# Antibody variants against a heavy metal-associated domain

A small domain offers an antibody little room to grip. At this site a helix, a strand and neighboring loops lie close together, mixing nonpolar side chains with polar groups. A binder has to fit that uneven surface and compensate for the water it strips from any polar atom it buries.

The target is a heavy metal-associated domain-containing protein from Microbacteriaceae, and the binder is an antibody Fv.

Target sequence: MTTWTGPVNGLTCNGCVTTVTETLIGLDGVDSVDVDLAPGKTSTVTAHGTRELSDAEVGASLSAVGAFSIAH

Starting Fv: VH: QVQLVQSGAEVKKPGASVKVSCKASGYTFTDYLMNWVRQAPGQGLEWMGEIHPFDGETYYDEKFQGRVTMTRDTSISTAYMELSRLRSDDTAVYYCARLVVQPKPKDDYWGQGTTVTVSS VL: DIQMTQSPSFLSASVGDRVTITCRASQSSSYLFAWYQQKPEKAPKRLIYKASYLDSGVPSRFSGSGSGTEFTLTISSLQPEDFATYYCQQLHGSTYTFGQGTKLEIK

A model of the two together, with the target as the first chain:
């Protein structure tokens, strides 16, 4: 099931896709991640799993590994 | 519909350079990464690198670092791959490809290929 | 740095056979893994993405499975049009890595 989805700023390359994916898969209750990469725009990121995630947890996790932020 | 149309076949001598073009249509060129993949006769696929059309940034495979240059012209939605100091083992078909890691609803698209022959 | 090794490199089988091709990666990744089919003188075509998801328009006789370092492509009932070379592929960091290929010939 979807545990979180949202627009994310800062993804520009496939390395960003792998970093975001690995970061969110590392969160408790996340089984898989889809990234719809839109370089130079906001990219849609979707996490699937068994636990609902908050924007705060996702945002903190992403900002810790790069210049990524949830677009509002 | 998405199309990637590549420049025609080239015959080159060792030591020369070749520049292959790839014109994109049917989508917003700057929204997607562009990849270059080659295939020598009877051999497997070999990824060469990618270019980010929106800012021109590139990532090259180690095997080609120092010999390959990937560029683009966003005004005509065209990507370029230039390979210098050609050797006979650079004889291959060169493809541009819009490869998408997360393909739904988006598919991979490949150019038709450009044959480059390097011979004395 | 990722090494992708397919087995077998060459396979001969009859129409109707069940065929399995395996791919081993030197490092674990189960979600950014794909299978491609290439027919002579044509560009490759993706069959499977994210290890097990069927690409649009791909016949249901194709399936993918696996996780960690070992992945399989299965053709449940081989058809004459399945004569081709098959490649596994993984994205790790910014690098695409292809396996060396498996050439499938129909007896």
């Amino acid at each position: 099931m979807t545990t979180w989805t949202g627009p994310v700023n800062g993804l520009t390359c496939n390395g960003c896709v792998t970093t975001v994916t690995e970061t969110l898969i590392g969160l408790d209750g996340v089984d898989s991640v889809d990234v719809d990469l839109a370089p130079g725009k906001t990219s849609t990121v979707t996490a699937h799993g068994t636990r609902e995630l908050s924007d705060a947890e996702v945002g903190a996790s992403l900002s810790a590994v790069g210049a990524f932020s949830i677009a509002h | 519909q998405v199309q990637l149309v590549q420049s025609g076949a080239e015959v080159k001598k060792p030591g020369a350079s070749v520049k292959v073009s790839c014109k994109a249509s049917g989508y917003t060129f700057t929204d997607y990464l562009m990849n270059w993949v080659r295939q020598a006769p009877g051999q497997g696929l070999e990824w060469m690198g990618e270019i980010h059309p929106f800012d021109g940034e590139t990532y090259y495979d180690e095997k080609f670092q120092g010999r390959v240059t990937m560029t683009r012209d966003t005004s005509i939605s065209t990507a370029y791959m230039e390979l210098s100091r050609l050797r006979s083992d650079d004889t291959a078909v060169y493809y541009c490809a819009r490869l998408v890691v997360q393909p739904k609803p988006k598919d991979d698209y490949w150019g038709q290929g450009t044959t480059v022959t390097v011979s004395s | 740095d990722i090494q992708m090794t397919q087995s077998p490199s060459f396979l001969s089988a009859s129409v109707g056979d069940r065929v399995t091709i395996t791919c081993r990666a030197s490092q674990s990744s189960s979600y950014l893994f794909a299978w491609y089919q290439q027919k002579p003188e044509k560009a490759p075509k993706r069959l499977i993405y994210k290890a097990s998801y069927l690409d649009s328009g791909v016949p249901s006789r194709f399936s993918g499975s696996g996780s960690g370092t070992e992945f399989t492509l299965t053709i449940s009932s081989l058809q004459p049009e399945d004569f081709a070379t098959y490649y596994c592929q993984q994205l790790h960091g910014s690098t695409y890595t292809f396996g060396q290929g498996t050439k499938l010939e129909i007896k």

All structures and binding effects described here are predicted by computation, and none is measured. Numbering is sequential along each chain and follows no antibody scheme. Binder residues carry a VH or VL label, and unlabeled residues belong to the target. Each mutant is made from and compared with the reference, the best design so far.

## 1. VH 102 and VL 96

The mutant combining VH p.Gln102Asn and VL p.Tyr96His ranks lower than the starting design, which remains the reference. The mutations shorten an amide side chain in CDR-H3 and shrink a ring in CDR-L3. Neither design can be placed reliably on the target, so contacts cannot explain the difference.

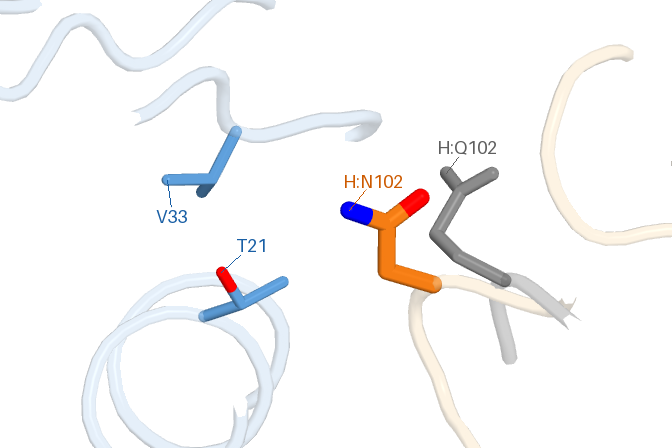
VH p.Gln102Asn near Thr21 and Val33, with the old binder laid onto the new pose, the old side chain gray, the new one orange and target residues blue. Dashes in these pictures mark polar contacts in a single prediction; the text counts only contacts that most of the models share.

## 2. VH 103 and VL 32

Together, VH p.Pro103Gly and VL p.Leu32Phe rank higher, and both enter the reference. A defined binding mode now emerges, with VL Phe32 in CDR-L1 lying against Thr18 and Thr21 of the target helix. VH Gly103 makes no consistent contact. The ring may cover the threonines better than leucine, and glycine may free CDR-H3 to adjust, but their contributions cannot be separated.

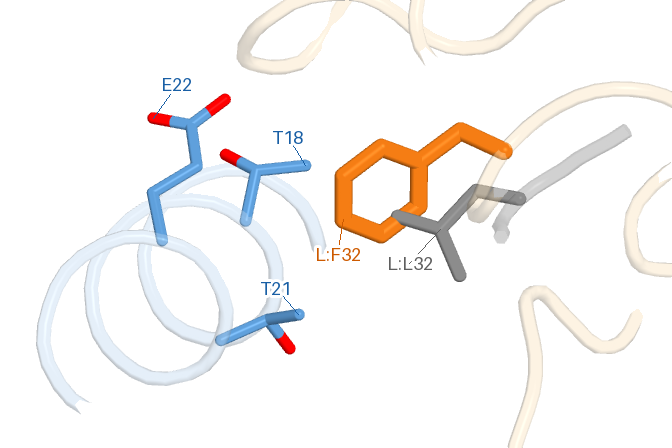
VL p.Leu32Phe beside Thr18, Thr21 and Glu22.

## 3. VH 30 and VH 52

VH p.Thr30Tyr with VH p.His52Phe is computed to be unfavorable and is dropped. In the reference, VH Thr30 grazes Pro39, while VH His52 in CDR-H2 hydrogen-bonds to the Thr12 backbone and rests on Cys13. The mutant's placement is uncertain. Phenylalanine cannot form that hydrogen bond, although added bulk at VH 30 could also be responsible.

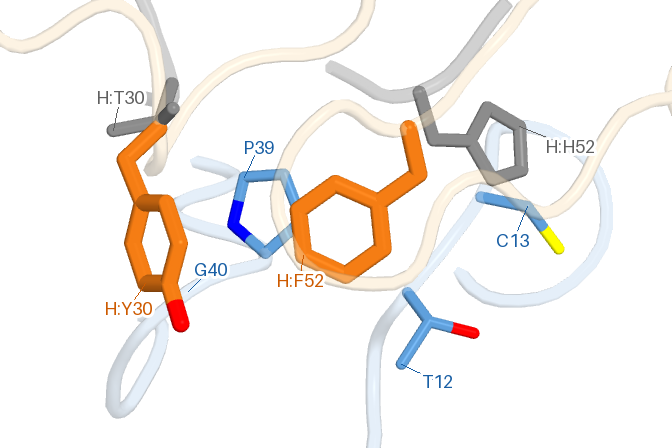
VH p.His52Phe and VH p.Thr30Tyr with Thr12, Cys13, Pro39 and Gly40.

## 4. VH 54 and VH 59

The pair VH p.Phe54Tyr and VH p.Tyr59Pro ranks about level with the reference, which is kept. VH Phe54 covers Thr12, Pro39 and Gly40, whereas tyrosine retains only Gly40. Proline at VH 59 gives up the contact with Cys13. New packing between VH Leu33 and Asn14 may offset these CDR-H2 losses.

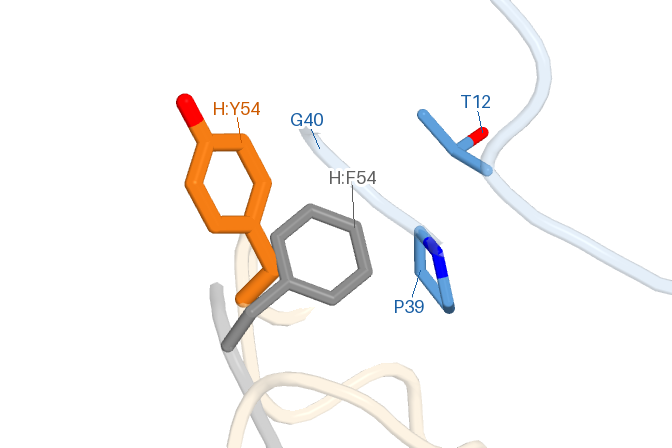
VH p.Phe54Tyr near Thr12, Pro39 and Gly40.

## 5. VH 33 and VH 54

Combining VH p.Leu33Val and VH p.Phe54His gives a mutant that is far inferior by the score. In the retained reference, VH Leu33 of CDR-H1 reaches Cys13, Leu37 and Pro39, and VH Phe54 covers the same target loops. The mutant has no dependable binding mode. Valine may be too short for this nonpolar patch, though histidine's part is unresolved.

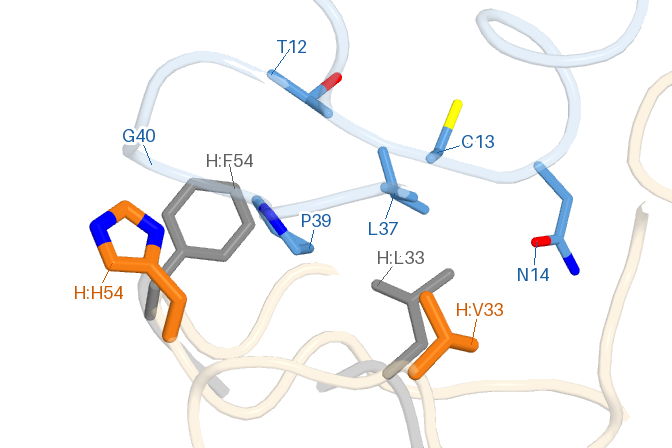
VH p.Leu33Val and VH p.Phe54His among Thr12, Cys13, Asn14, Leu37, Pro39 and Gly40.

## 6. VH 54 and VL 32

With VH p.Phe54Leu and VL p.Phe32Ser, the design ranks far lower and is set aside. It loses the rings facing the target loops and helix, and its orientation becomes uncertain. Serine is the more drastic chemical change, probably leaving Thr18 and Thr21 uncovered, but either mutation could contribute.

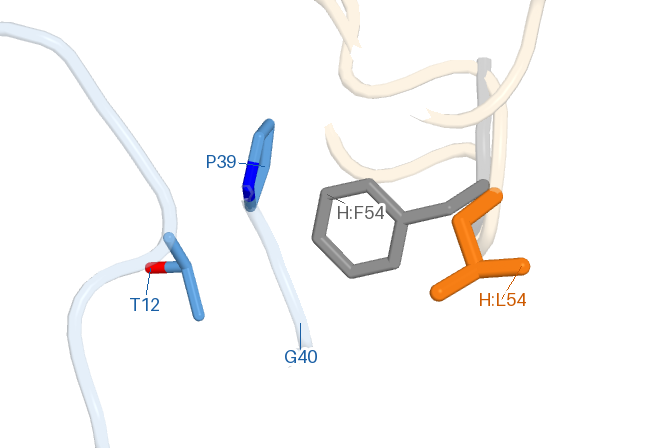
VH p.Phe54Leu beside Thr12, Pro39 and Gly40.

## 7. VH 54

Alone, VH p.Phe54Glu is computed to be roughly neutral and is not adopted. The ring's packing gives way to glancing contact with Pro39 and Lys41. VH His52 leaves Cys13 to lie against Pro39 and hydrogen-bond to its backbone, while VH Gln102 loses its hydrogen bond to Thr21. An aromatic side chain at VH 54 appears dispensable, perhaps because its neighbors adjust.

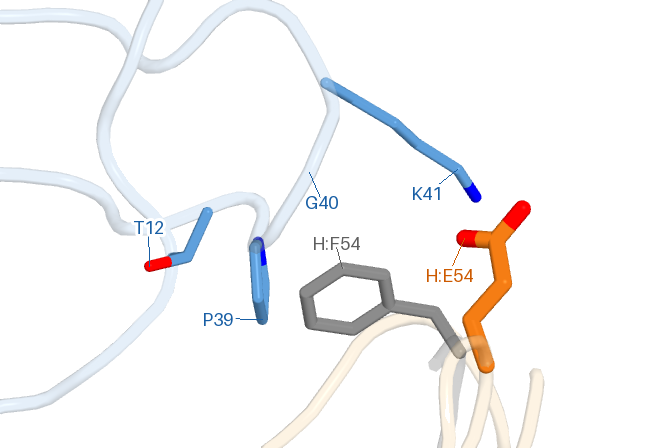
VH p.Phe54Glu with Thr12, Pro39, Gly40 and Lys41.

## 8. VH 102 and VL 91

VH p.Gln102Phe plus VL p.Leu91Ser is computed to be strongly unfavorable, so the reference stands. There, VH Gln102 touches Val17 and hydrogen-bonds to Thr21 and the Val33 backbone, while VL Leu91 sits against Asn14 and Thr18. The mutant cannot be positioned with confidence. Crowding between helix and strand is a plausible cause, as is lost nonpolar cover on the helix.

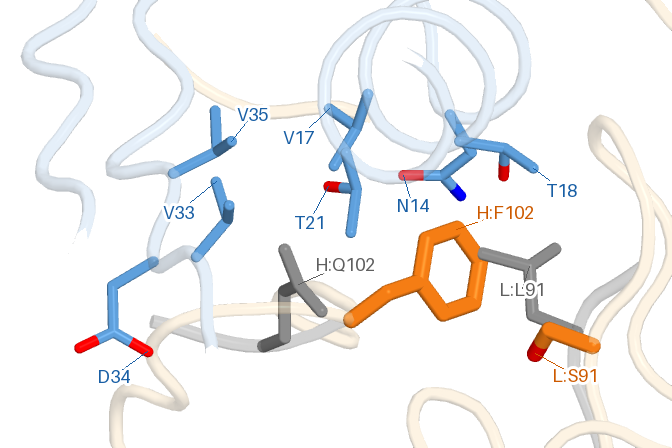
VH p.Gln102Phe and VL p.Leu91Ser with Asn14, Val17, Thr18, Thr21 and Val33 to Val35.

## 9. VH 54 and VL 31

The ranking hardly moves with VH p.Phe54Ile and VL p.Tyr31Phe, and neither is kept. VH Ile54 contacts only Pro39. Without its hydroxyl, VL 31 stays on Ile25 and Ser32 but loses its packing on Thr21 and Val33 and its bond to the Val33 backbone. VH Tyr59 also leaves Cys13. Compensation may come from VH Leu33 reaching Asn14 and a new backbone hydrogen bond between VH Gly103 and Val35.

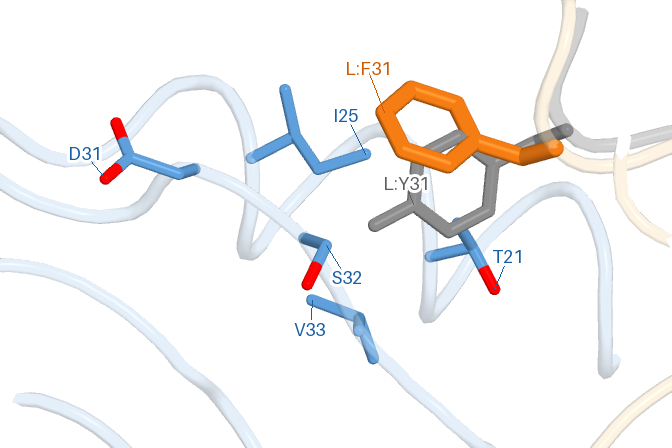
VL p.Tyr31Phe near Thr21, Ile25, Asp31, Ser32 and Val33.

## 10. VL 32 and VL 93

The mutant carrying VL p.Phe32Thr and VL p.Gly93Ser ranks far lower and is discarded. VL Phe32 covers Thr18 and Thr21 in the reference, and VL Gly93 skims Asn14, Gly15 and Thr18. No reliable arrangement survives the change. As in mutant 6, a small polar residue may be a poor substitute for the ring, although a side chain at VL 93 could also crowd the helix.

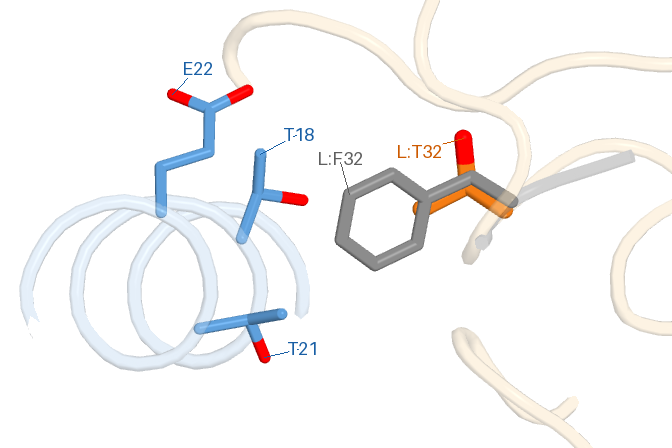
VL p.Phe32Thr facing Thr18, Thr21 and Glu22.

## 11. VH 52

VH p.His52Thr is superior by the score and joins the reference. Threonine preserves the hydrogen bond to the Thr12 backbone and leans on Pro39 instead of Cys13. VH Leu33 and VH Glu50 gain packing against Asn14, while VH Phe54 loses Thr12. The smaller side chain seems to supply the same polar link while letting its neighbors settle closer to the helix.

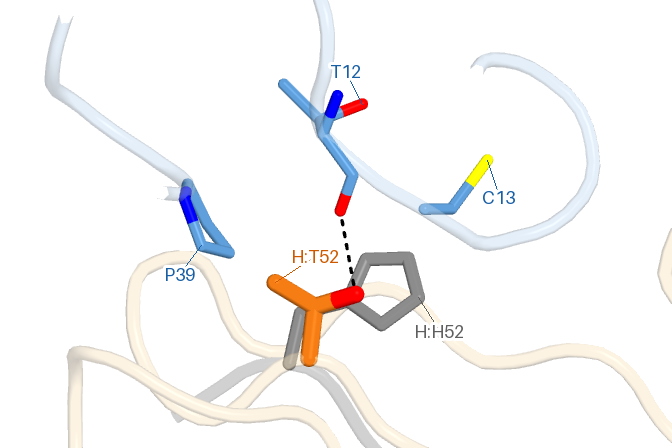
VH p.His52Thr beside Thr12, Cys13 and Pro39.

## 12. VL 31 and VL 91

Paired, VL p.Tyr31Arg and VL p.Leu91Pro are far inferior by the score and are rejected. Arginine keeps Ile25 and forms a salt bridge with Glu22, but gives up tyrosine's contacts with Thr21 and Ser32 and its hydrogen bond, here to the Asp31 backbone. Proline loses leucine's hold on Asn14 and Thr18. Hydrogen bonds from VL Gly93 to Thr18 and VL Ser94 to Gly15 also vanish, suggesting a disturbed CDR-L3.

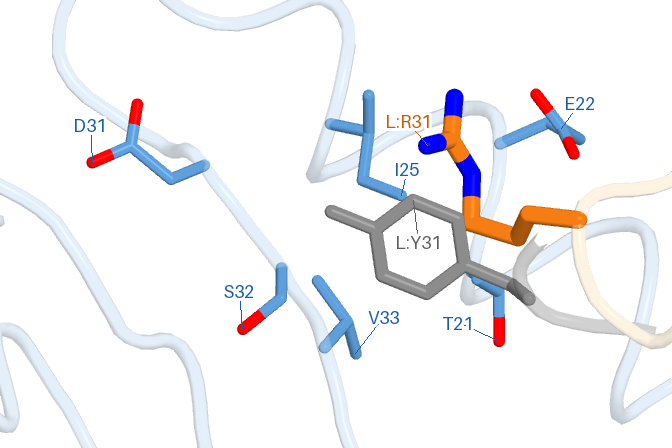
VL p.Tyr31Arg with Thr21, Glu22, Ile25 and Asp31 to Val33.

## 13. VH 52 and VL 94

VH p.Thr52Leu with VL p.Ser94Thr ranks far lower, leaving the reference unchanged. Leucine touches Thr12 and Pro39 but cannot hydrogen-bond to the Thr12 backbone. VL Thr94 only brushes Cys13, Asn14 and Gly15, lacking serine's bond to the Gly15 backbone. Losing these polar anchors probably outweighs the added nonpolar surface.

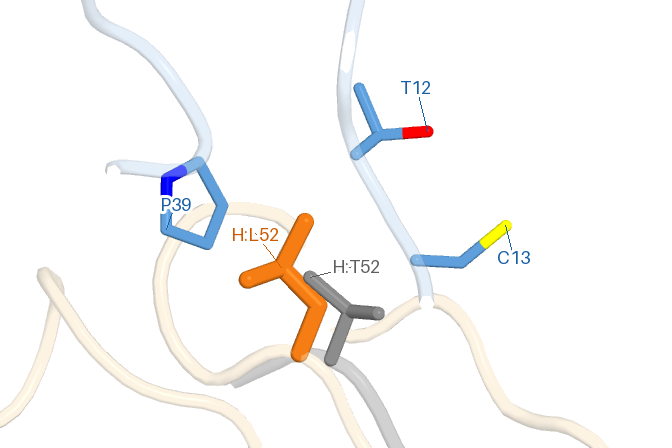
VH p.Thr52Leu near Thr12, Cys13 and Pro39.

## 14. VH 52 and VL 32

Introducing VH p.Thr52Tyr and VL p.Phe32Tyr is computed to be highly unfavorable, and neither carries forward. VH Tyr52 trades the Thr12 backbone bond for bonds to the Pro39 and Gly40 backbone, while VH Phe54 loses its packing there. VL Tyr32 shifts from Thr18 to Val17 and hydrogen-bonds to Thr21 and the backbone of Val33 and Val35. The new bonds bring no net benefit, possibly because the larger side chains displace better-fitting contacts.

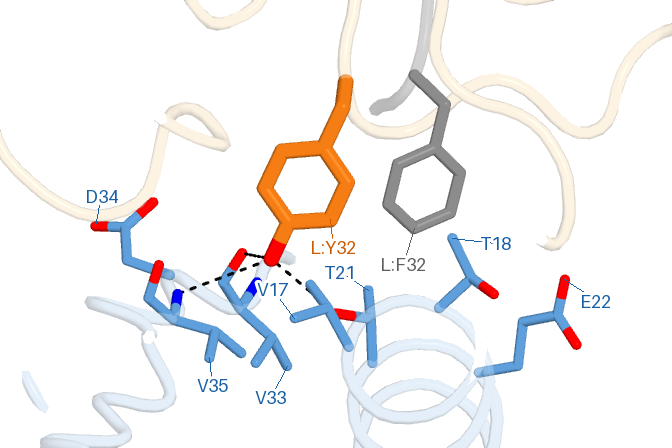
VL p.Phe32Tyr among Val17, Thr18, Thr21, Glu22 and Val33 to Val35.

## 15. VH 33 and VH 103

The combination of VH p.Leu33Gln and VH p.Gly103Asn is inferior by the score and is not retained. Glutamine keeps Cys13 and Leu37 but loses Asn14, and asparagine loses glycine's faint contact with Asp34. An amide may suit the nonpolar patch less well than leucine, and CDR-H3 may need glycine's backbone freedom.

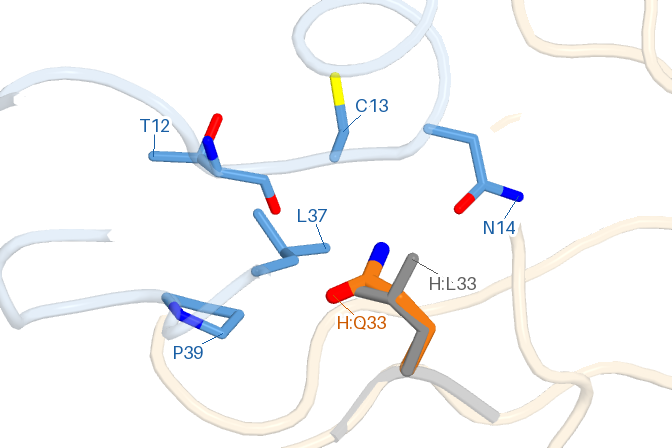
VH p.Leu33Gln with Thr12, Cys13, Asn14, Leu37 and Pro39.

## 16. VH 52 and VH 102

With VH p.Thr52Asp and VH p.Gln102Asn, the mutant ranks far lower and the reference holds. Aspartate stays against Pro39 but loses the Thr12 backbone bond, perhaps because a carboxylate cannot donate one. VH Gln102 meets the helix and strand only loosely in this reference, and asparagine does likewise. VL Tyr96 gains packing on Asn14. The contacts point toward VH 52, although VH Asn102 also appears in the lower-ranking mutant 1.

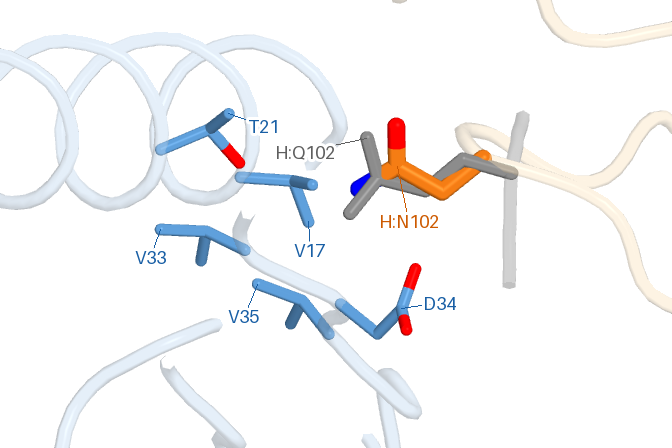
VH p.Gln102Asn near Val17, Thr21 and Val33 to Val35.

## 17. VH 102

VH p.Gln102Met is computed to be favorable and becomes part of the reference. Glutamine's loose contacts turn into packing against Val17, Asp34 and Val35. The VH Gly103 backbone gains a hydrogen bond to Asp34, while VH Val101 leaves Val17. A flexible, unbranched, nonpolar side chain seems well matched to the valine-lined space between helix and strand.

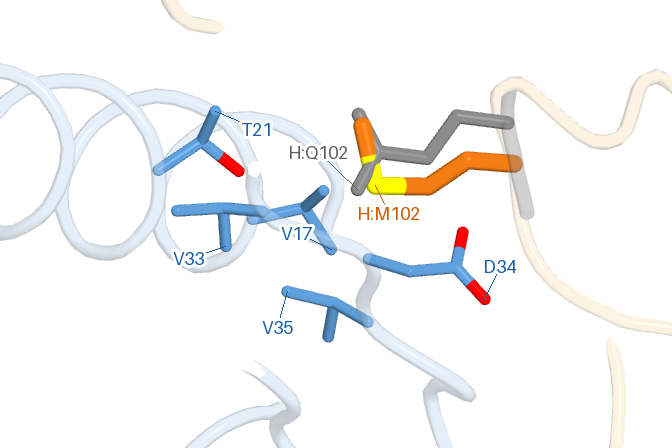
VH p.Gln102Met beside Val17, Thr21 and Val33 to Val35.

## 18. VH 54 and VH 55

The mutant with VH p.Phe54Glu and VH p.Asp55Leu ranks higher, and both mutations are kept. VH 54 moves from Pro39 and Gly40 to Gly40 and Lys41. VH Leu55 covers Thr12 and Gly40, where aspartate only grazes Thr12. VH Thr30 gains a hydrogen bond to Lys41 and VH Leu33 reaches Pro39, while VH Glu50 loses its packing on Asn14 and VL Gly93 its bond to Thr18. Glutamate alone is neutral in mutant 7, which suggests a role for leucine, but the background differs and the two may cooperate.

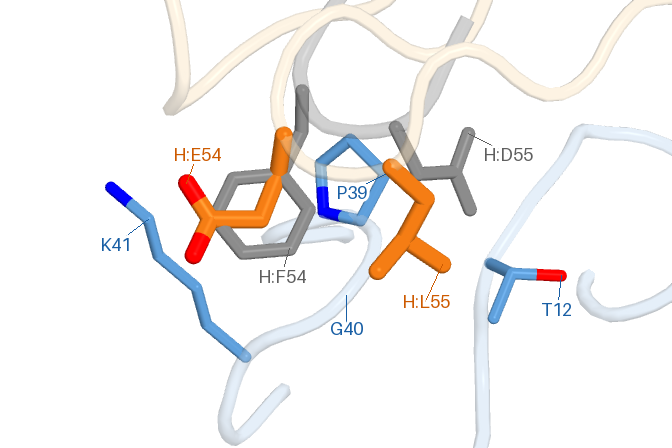
VH p.Phe54Glu and VH p.Asp55Leu with Thr12, Pro39, Gly40 and Lys41.

## The best design

Mutant 18 is the best overall, ranking far higher than the start, with a confidently predicted interface. It carries p.His52Thr, p.Phe54Glu, p.Asp55Leu, p.Gln102Met and p.Pro103Gly in VH, and p.Leu32Phe in VL.

Final Fv: VH: QVQLVQSGAEVKKPGASVKVSCKASGYTFTDYLMNWVRQAPGQGLEWMGEITPELGETYYDEKFQGRVTMTRDTSISTAYMELSRLRSDDTAVYYCARLVVMGKPKDDYWGQGTTVTVSS VL: DIQMTQSPSFLSASVGDRVTITCRASQSSSYFFAWYQQKPEKAPKRLIYKASYLDSGVPSRFSGSGSGTEFTLTISSLQPEDFATYYCQQLHGSTYTFGQGTKLEIK

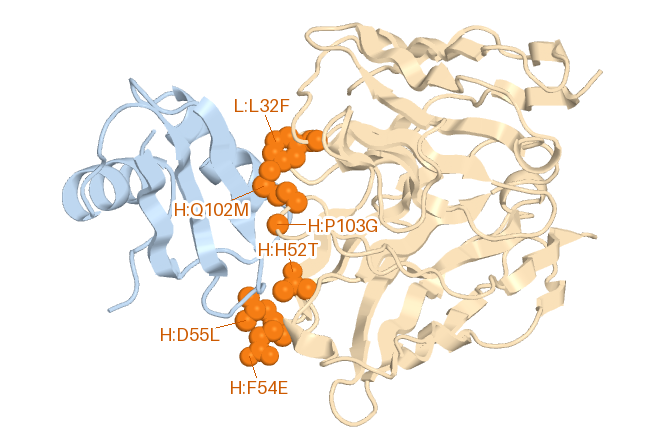
The final complex, with the target pale blue, the binder pale orange and side chains that differ from the start as orange spheres.

## What this target wants from a binder

Along the helix and strand, the predictions favor well-fitted nonpolar cover: VL Phe32 on Thr18 and Thr21, VL Leu91 on Asn14 and Thr18, and flexible VH Met102 between Val17 and Val35. An aromatic ring at VL 31 covers Ile25 and Ser32, and VH Gly103 pairs its backbone with Val35.

At the loops, they favor a small hydrogen-bond donor, VH Thr52, for the Thr12 backbone. Around it, VH Leu33 covers Cys13, Leu37 and Pro39, and VH Leu55 covers Thr12 and Gly40, while VH 54 tolerates varied chemistry. Polar links complete the modelled interface: VH Glu50 and VL Tyr96 bond to Asn14, VL Ser94 bonds to the Gly15 backbone, and salt bridges join VH Asp31 to Lys41 and VH Lys106 to Asp36.

The predictions disfavor designs with bulky or acidic residues at VH 52, small polar residues or tyrosine at VL 32, or replacements for the leucines at VH 33 and VL 91. These cautions rest on paired mutations, so they are less certain than the individually tested preferences for threonine at VH 52 and methionine at VH 102.